The target is ribosomal protein L35Ae from Parabasalia.

Target sequence: MTEQTKLFVPATFVSFRRSKRIIKPNQALLEIQGVVSKEEAQFYAGKKVASVWKSDKHEIINWGVITQPHGNSGVVRAKFEKNLPPQMLGKQVRVMLYPSTI

Starting minibinder sequence: MSEEELEDALFRIVFDALERAMRQGIYSQDIIVEMAMRVARRRFGGSSSFMAYNRRRIRQLVRRAFRVLFYGEDDQ

Computed backbone of the complex, before any changes:
Amino acid sequence: MTEQTKLFVPATFVSFRRSKRIIKPNQALLEIQGVVSKEEAQFYAGKKVASVWKSDKHEIINWGVITQPHGNSGVVRAKFEKNLPPQMLGKQVRVMLYPSTI
Amino acid sequence: MSEEELEDALFRIVFDALERAMRQGIYSQDIIVEMAMRVARRRFGGSSSFMAYNRRRIRQLVRRAFRVLFYGEDDQ
Repeated sequence: MTEQTKLFVPATFVSFRRSKRIIKPNQALLEIQGVVSKEEAQFYAGKKVASVWKSDKHEIINWGVITQPHGNSGVVRAKFEKNLPPQMLGKQVRVMLYPSTI
Repeated sequence: MSEEELEDALFRIVFDALERAMRQGIYSQDIIVEMAMRVARRRFGGSSSFMAYNRRRIRQLVRRAFRVLFYGEDDQ
């Protein structure tokens, strides 16, 4: 336990959002650990996510929010304040369980 | 196959190859073009001139994707 600890669930950045012939790099598809259905994914709509990236000697936190389920297999869409770099593909982000959307 | 259907298929092939490569830590456009070309050859086949056209389009699509993903340009 540390000074700021909030409960979080790991999620994997699995893909950038795309439409037919357009890449939407401001939206990320996340697979949340343990979430395998649209109904389970709906619980996470509105939850904050953090992409924590170390640069040199510092941690940089890129905050985002889960917007909605994507499909029926538990994947969610998230928008981050800064687009996730392609180097984060396959890496984990942290889904914060608190605070909830008010 | 119509030109629109071919372009849609090439985009899907390129996007899939690009993400597979980047998950493996591969960011070379030339390598990604070759990954996409292997899929395109298997799926479409055809004459050497048709495959040369597909290679040119694939290279253009890869370059566009890099501009969007690494340099922050808007995608059309």

All structures and binding outcomes here are computed predictions, not laboratory measurements.

May I ask whether the mutation F11Y is bad news for binding, given that the binder's Phe11, in helix 1, lies against target Lys20, Arg21, Ile22 and Ile23? No, the prediction is neither good nor bad, and the starting design remains the running best. Tyrosine keeps the lysine and arginine contacts but loses both isoleucines, while binder Asp16 gains a salt bridge to target Arg18. The loss and the gain may cancel.

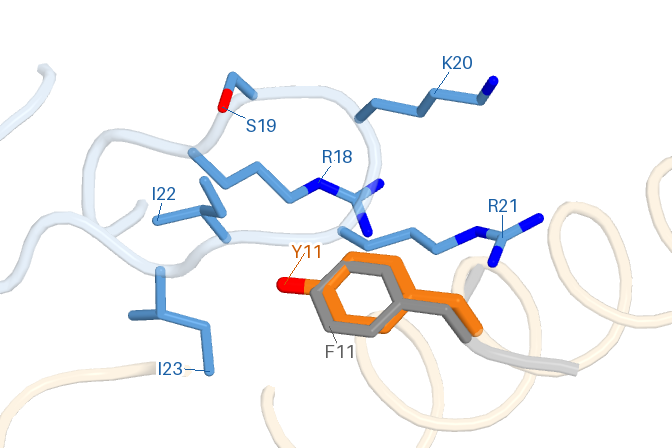
F11Y, with the old side chain in gray, the new one in orange and target residues Arg18 through Ile23 in blue. In every panel, a dashed line is a polar contact in that particular model; the text goes by what most predictions agree on, which may be fewer bonds.

Imagine a binder that differs from the running best only by R12D, replacing a helix 1 arginine that sits close to target Arg18. How would its affinity compare? Its predicted affinity is far higher, and it becomes the running best. The aspartate forms a salt bridge with that loop arginine. Turning repulsion into attraction probably explains the gain, which comes even though binder Phe11 loses contact with target Lys20.

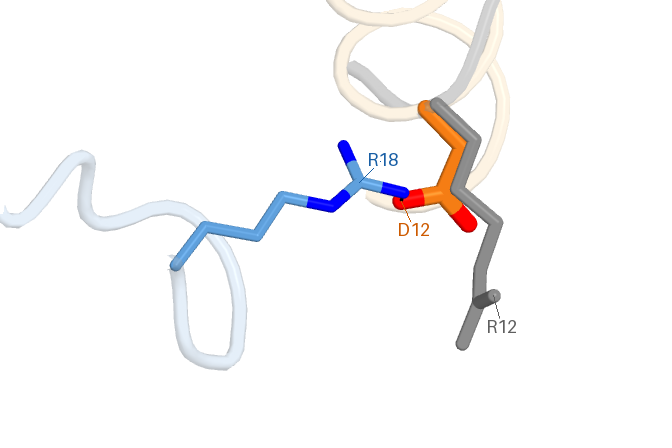
R12D beside target Arg18.

One helical turn along, binder Phe15 rests against target Phe16, Arg18 and Ile23. Would you estimate that F15D improves, impairs or maintains binding? It is predicted to impair binding severely, so phenylalanine stays. The model cannot place this variant on the target reliably, leaving no new contacts to read. A short, charged side chain is presumably a poor substitute for a broad hydrophobic ring.

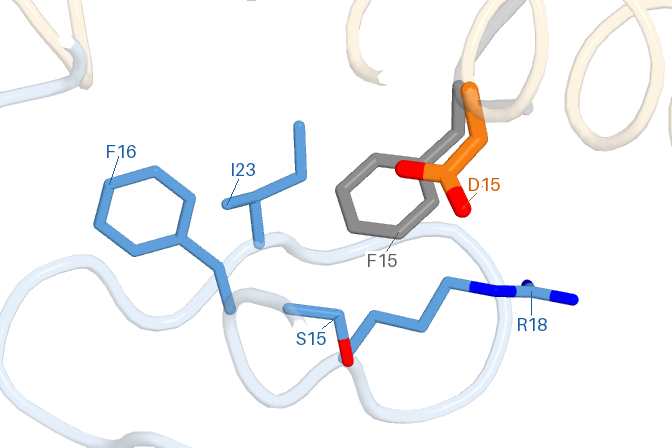
F15D among target Ser15, Phe16, Arg18 and Ile23.

Binder Met22, also in helix 1, touches target Pro86 and Leu89. Is M22F bad news for binding? No, the prediction is good news, and the mutation joins the running best. The ring meets the same nonpolar partners, while binder Leu69 picks up target Ile23 and binder Glu4 loses its salt bridge to target Arg21. Phenylalanine may fit more snugly in this version of the binder, though the contacts alone do not establish that.

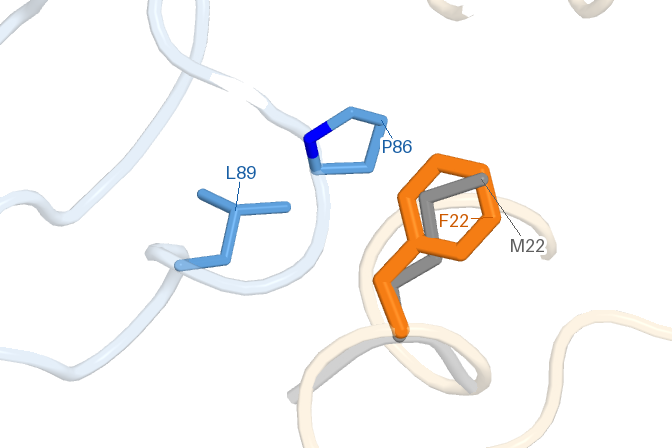
M22F with target Pro86 and Leu89.

Now picture the running best with only E19L changed. This helix 1 glutamate touches target Ser15 and Leu89, and it hydrogen bonds to that serine and to the backbone of target Phe16. How would affinity compare? It is computed to be higher, and the mutation is carried forward.

Leucine still touches target Ser15 and Leu89 but makes neither hydrogen bond. Binder Arg23 also loses its hydrogen bond to the backbone of target Val14, while binder Glu4 regains its salt bridge. Burying a charge means stripping away water, and the glutamate's hydrogen bonds may not have repaid that cost.

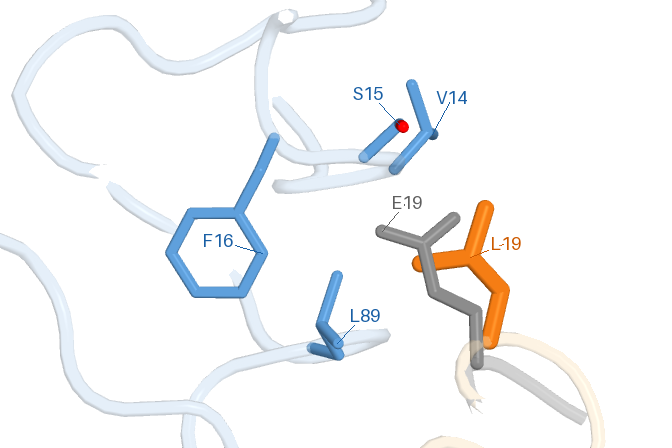
E19L near target Val14, Ser15, Phe16 and Leu89.

Early in helix 1, binder Asp8 lies against target Lys20 and forms salt bridges with it and with target Arg21. Does D8L improve, impair or maintain binding? It likely maintains binding, by the prediction, and the running best stands. Leucine leans on both partners, and binder Phe15 reaches target Phe16. Target Arg21 loses its backbone hydrogen bond with binder Glu4 and its contact with binder Glu7. Nonpolar contact may replace the salt bridges, or they may have been worth little.

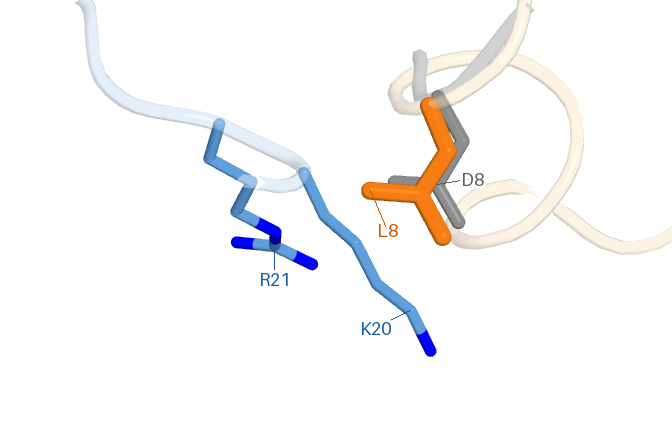
D8L beside target Lys20 and Arg21.

Is it bad news for binding to go back with F22M, removing the ring that sits on target Pro86 and Leu89? No, this step is predicted to be neither good nor bad, so binder Phe22 stays. Methionine keeps both contacts, although binder Leu69 lets go of target Ile23. The ring's earlier advantage does not show with binder Leu19 present, which suggests that a mutation's value can depend on its neighbors.

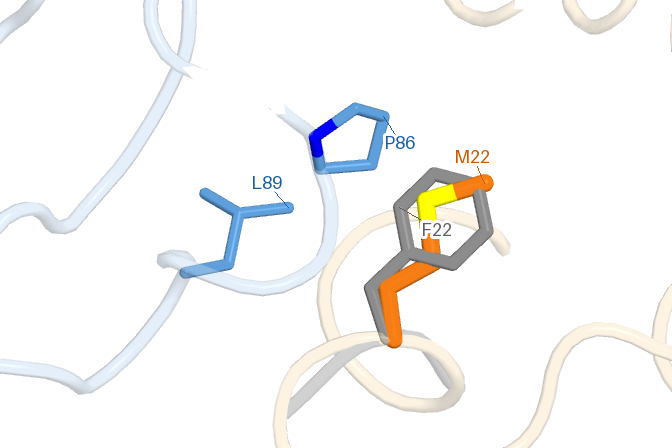
F22M with target Pro86 and Leu89.

Suppose the only difference is E7N, shortening a helix 1 residue that rests on target Arg21. How would affinity compare? Predicted affinity is comparable, and the mutation is left behind. Asparagine only grazes the arginine, so the original contact probably contributes little.

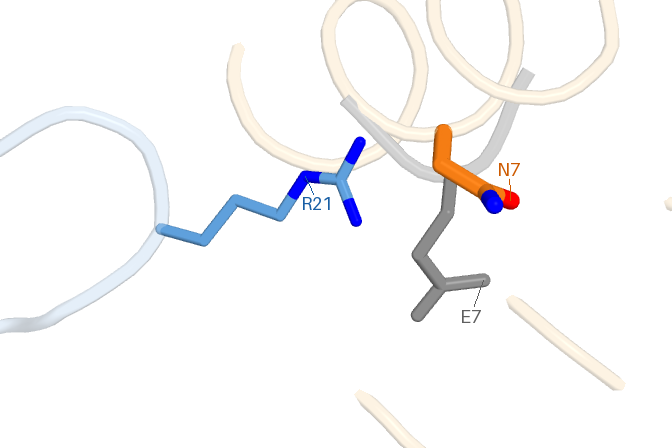
E7N beside target Arg21.

In the loop after helix 1, binder Tyr27 lies against target Gln87. What is your estimate for Y27M: improved, impaired or maintained binding? Modelled binding is maintained, and the running best is unchanged. Methionine reaches the same glutamine, suggesting that this contact needs neither the ring nor its hydroxyl.

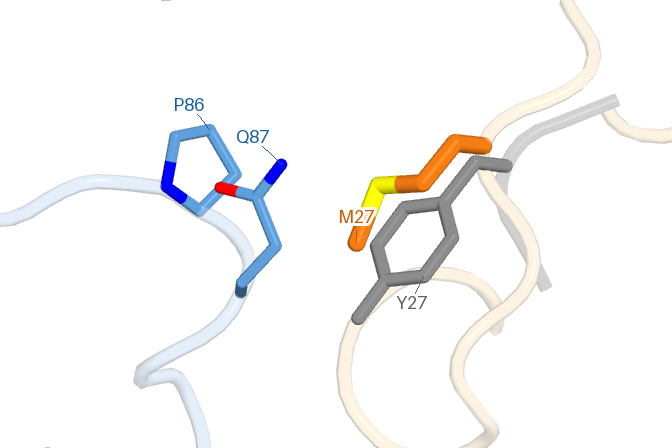
Y27M near target Pro86 and Gln87.

Near the start of helix 1, binder Glu4 holds target Arg21 through a salt bridge and a backbone hydrogen bond. Would you call E4M bad news? No, the computed effect is neutral, and glutamate stays. The salt bridge goes, but the backbone bond, which needs no particular side chain, survives. Binder Arg23 also recovers its hydrogen bond to the backbone of target Val14, perhaps offsetting a small loss.

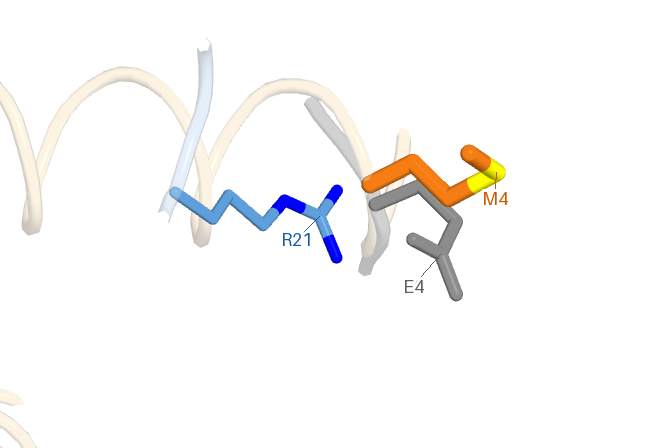
E4M beside target Arg21.

Imagine changing only F15Q, where the binder's ring now lies against target Arg18 and Ile23. Where would affinity stand? It is predicted to be far lower, and the mutation is dropped. Glutamine touches both residues, and binder Arg23 again bonds to the backbone of target Val14, so the contacts do not explain the fall. A flexible polar amide probably covers this surface less well than an aromatic ring.

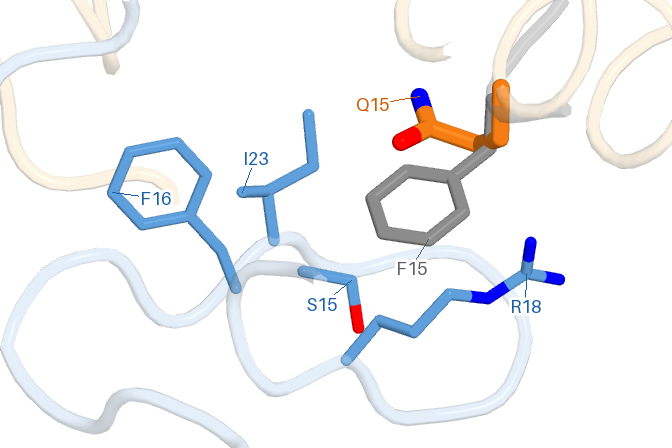
F15Q among target Ser15, Phe16, Arg18 and Ile23.

Return to binder Asp8 and its salt bridges with target Lys20 and Arg21. Should D8H improve, impair or maintain binding? It is expected to maintain it, leaving the running best alone. Histidine touches only the lysine and forms no salt bridge. Binder Glu4 loses its backbone hydrogen bond, while binder Phe15 and Arg23 gain contacts with target Phe16 and Val14, respectively. The aspartate's charge appears dispensable.

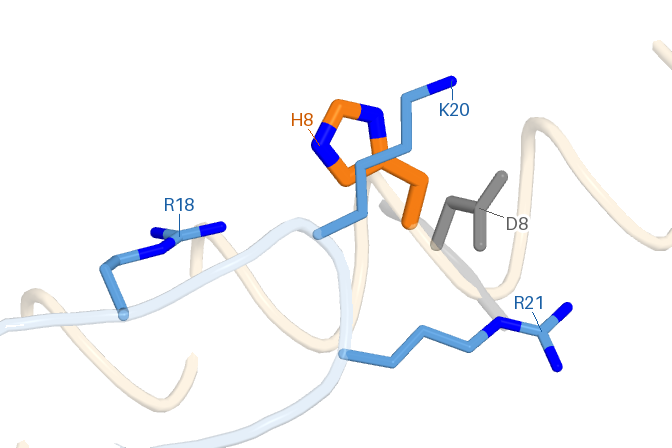
D8H near target Arg18, Lys20 and Arg21.

Over in helix 3, binder Phe70 sits against target Pro86. May I ask whether F70Q is bad news for binding? Yes, predicted binding is weaker, so phenylalanine is retained. Glutamine finds no lasting contact with the target. Aromatic rings often stack well on proline, and losing that pairing is the likely cost.

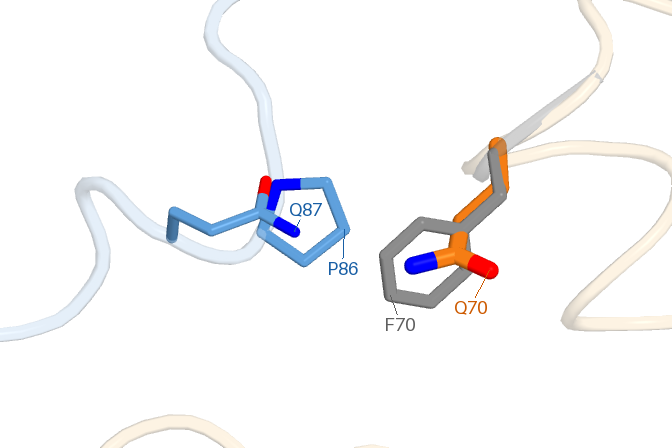
F70Q with target Pro86 and Gln87.

Consider a version differing only by L19F, enlarging the binder leucine that meets target Ser15 and Leu89. How would its affinity compare? Computed affinity is far lower, and leucine stays. The ring keeps both partners and adds target Phe16, so lost contacts are not the explanation. It may be too bulky or rigid to settle comfortably against the target's strand.

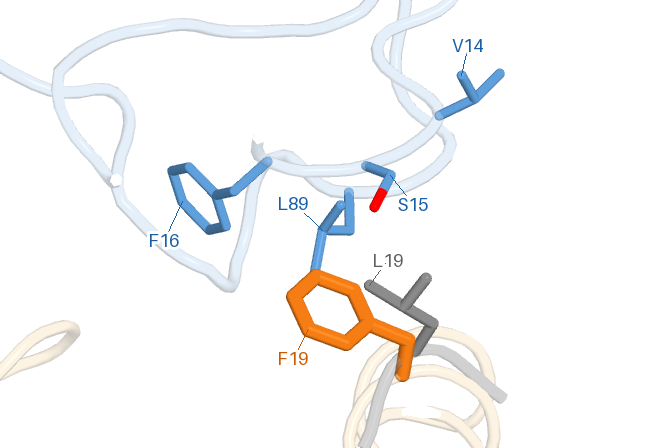
L19F near target Val14, Ser15, Phe16 and Leu89.

Binder Glu7 still rests on target Arg21. Would E7M improve, impair or maintain binding? The prediction is that it maintains binding, and the running best holds. Methionine hardly brushes the arginine. Since polar and nonpolar replacements both loosen this contact without a clear penalty, the position is probably peripheral.

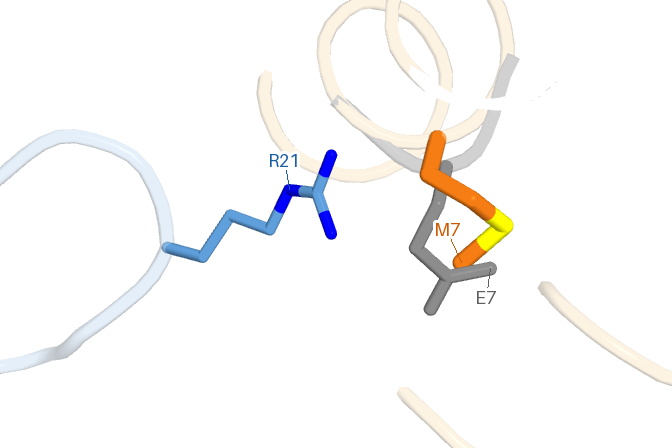
E7M beside target Arg21.

Is F15L bad news for binding, with another hydrophobic side chain replacing the ring on target Arg18 and Ile23? Yes, it is very bad news in the prediction, and it is not kept. Leucine touches the same residues, yet hydrophobicity alone seems insufficient. The ring's size and flat face may matter, possibly through an attraction to the arginine's positive charge.

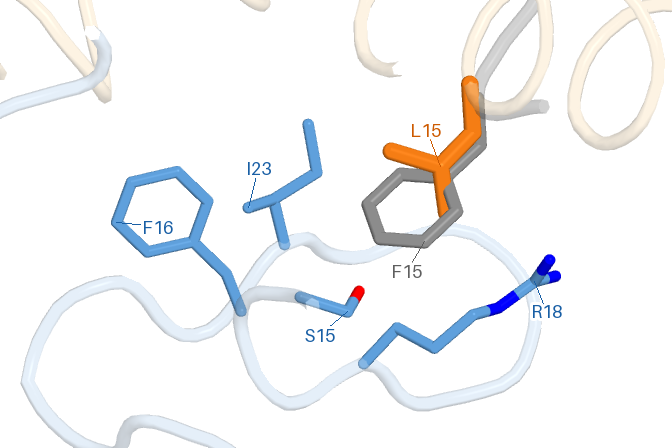
F15L among target Ser15, Phe16, Arg18 and Ile23.

Picture the running best with just F22W, putting a larger ring where phenylalanine meets target Pro86 and Leu89. How would affinity compare? Modelled affinity is lower, so this step is set aside. Tryptophan keeps both partners, and binder Phe15, Leu69 and Phe70 gain target Phe16, Pro25 and Gln87, respectively. However, binder Glu4 loses its salt bridge and binder Phe11 loses target Ile22. The extra bulk may shift the binder into a less favorable fit.

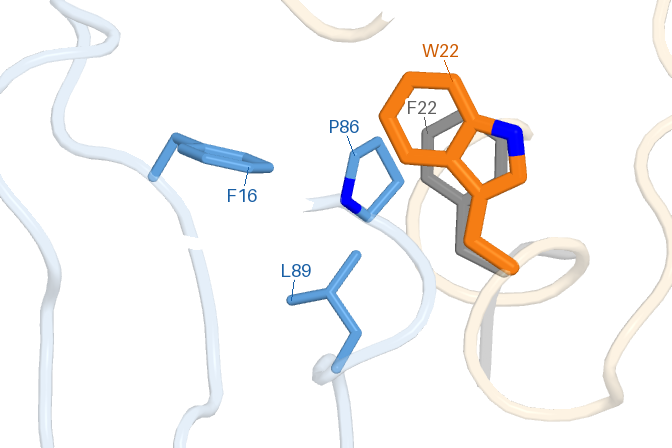
F22W with target Phe16, Pro86 and Leu89.

D8A trims the binder aspartate that pairs with target Lys20 and Arg21 down to a methyl group. Do you expect it to improve, impair or maintain binding? Predicted binding is maintained, and aspartate stays. Alanine touches only the lysine, and the neighboring contacts shift as they do with histidine. In addition, binder Glu7 forms a salt bridge with target Arg21, so a nearby acid may partly cover for the missing one.

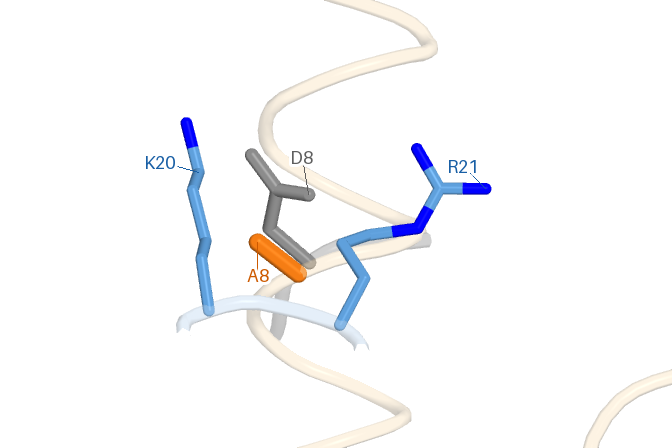
D8A beside target Lys20 and Arg21.

Would F15E be bad news for binding, placing a negative charge where the binder's ring meets target Arg18 and Ile23? Yes, computed binding is far weaker, and the running best is unchanged. Glutamate touches the arginine and forms a salt bridge with it, but loses the isoleucine. Binder Leu69 loses that isoleucine too, and binder Asp8 no longer rests against target Lys20. A charge pair apparently cannot replace the ring's packing.

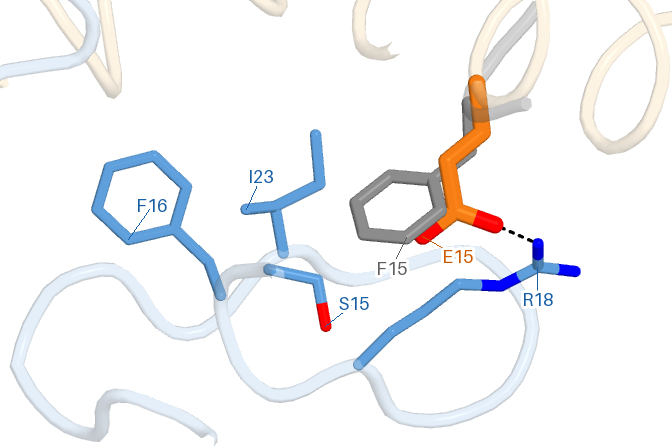
F15E among target Ser15, Phe16, Arg18 and Ile23.

The best design overall carries R12D, E19L and M22F. It is predicted to bind far better than the start, and its interface is modelled with confidence.

Final sequence: MSEEELEDALFDIVFDALLRAFRQGIYSQDIIVEMAMRVARRRFGGSSSFMAYNRRRIRQLVRRAFRVLFYGEDDQ

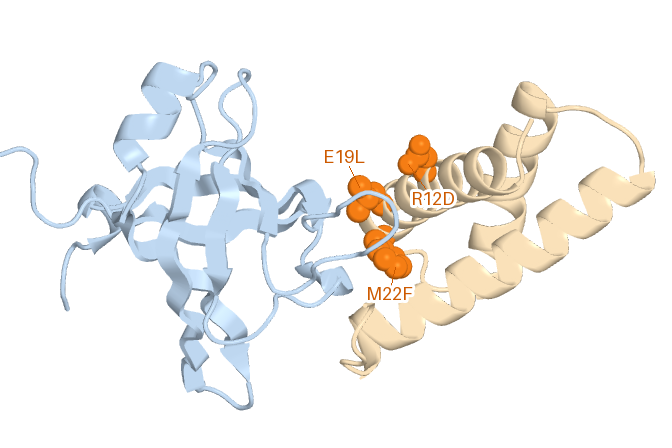
The whole final complex, with the target in pale blue, the binder in pale orange and the side chains that differ from the start as orange spheres.

So what does this target want from a binder? Around target Arg18 and Ile23, the predictions favor aspartate at binder position 12 to meet the arginine's charge and phenylalanine at position 15 to cover both residues. Toward target Ser15, Pro86 and Leu89, they favor nonpolar side chains of suitable size: leucine at binder position 19, phenylalanine or methionine at 22 once that leucine is present, and phenylalanine at 70. Binder positions 4, 7, 8, 11 and 27 tolerate the individual replacements tried, without a clear gain.

The predictions argue against arginine at binder position 12, against trading the ring at 15 for an acid, glutamine or even leucine, and against glutamine at 70. They also discourage extra bulk, whether phenylalanine at binder position 19 or tryptophan at 22, even when it brings more contacts.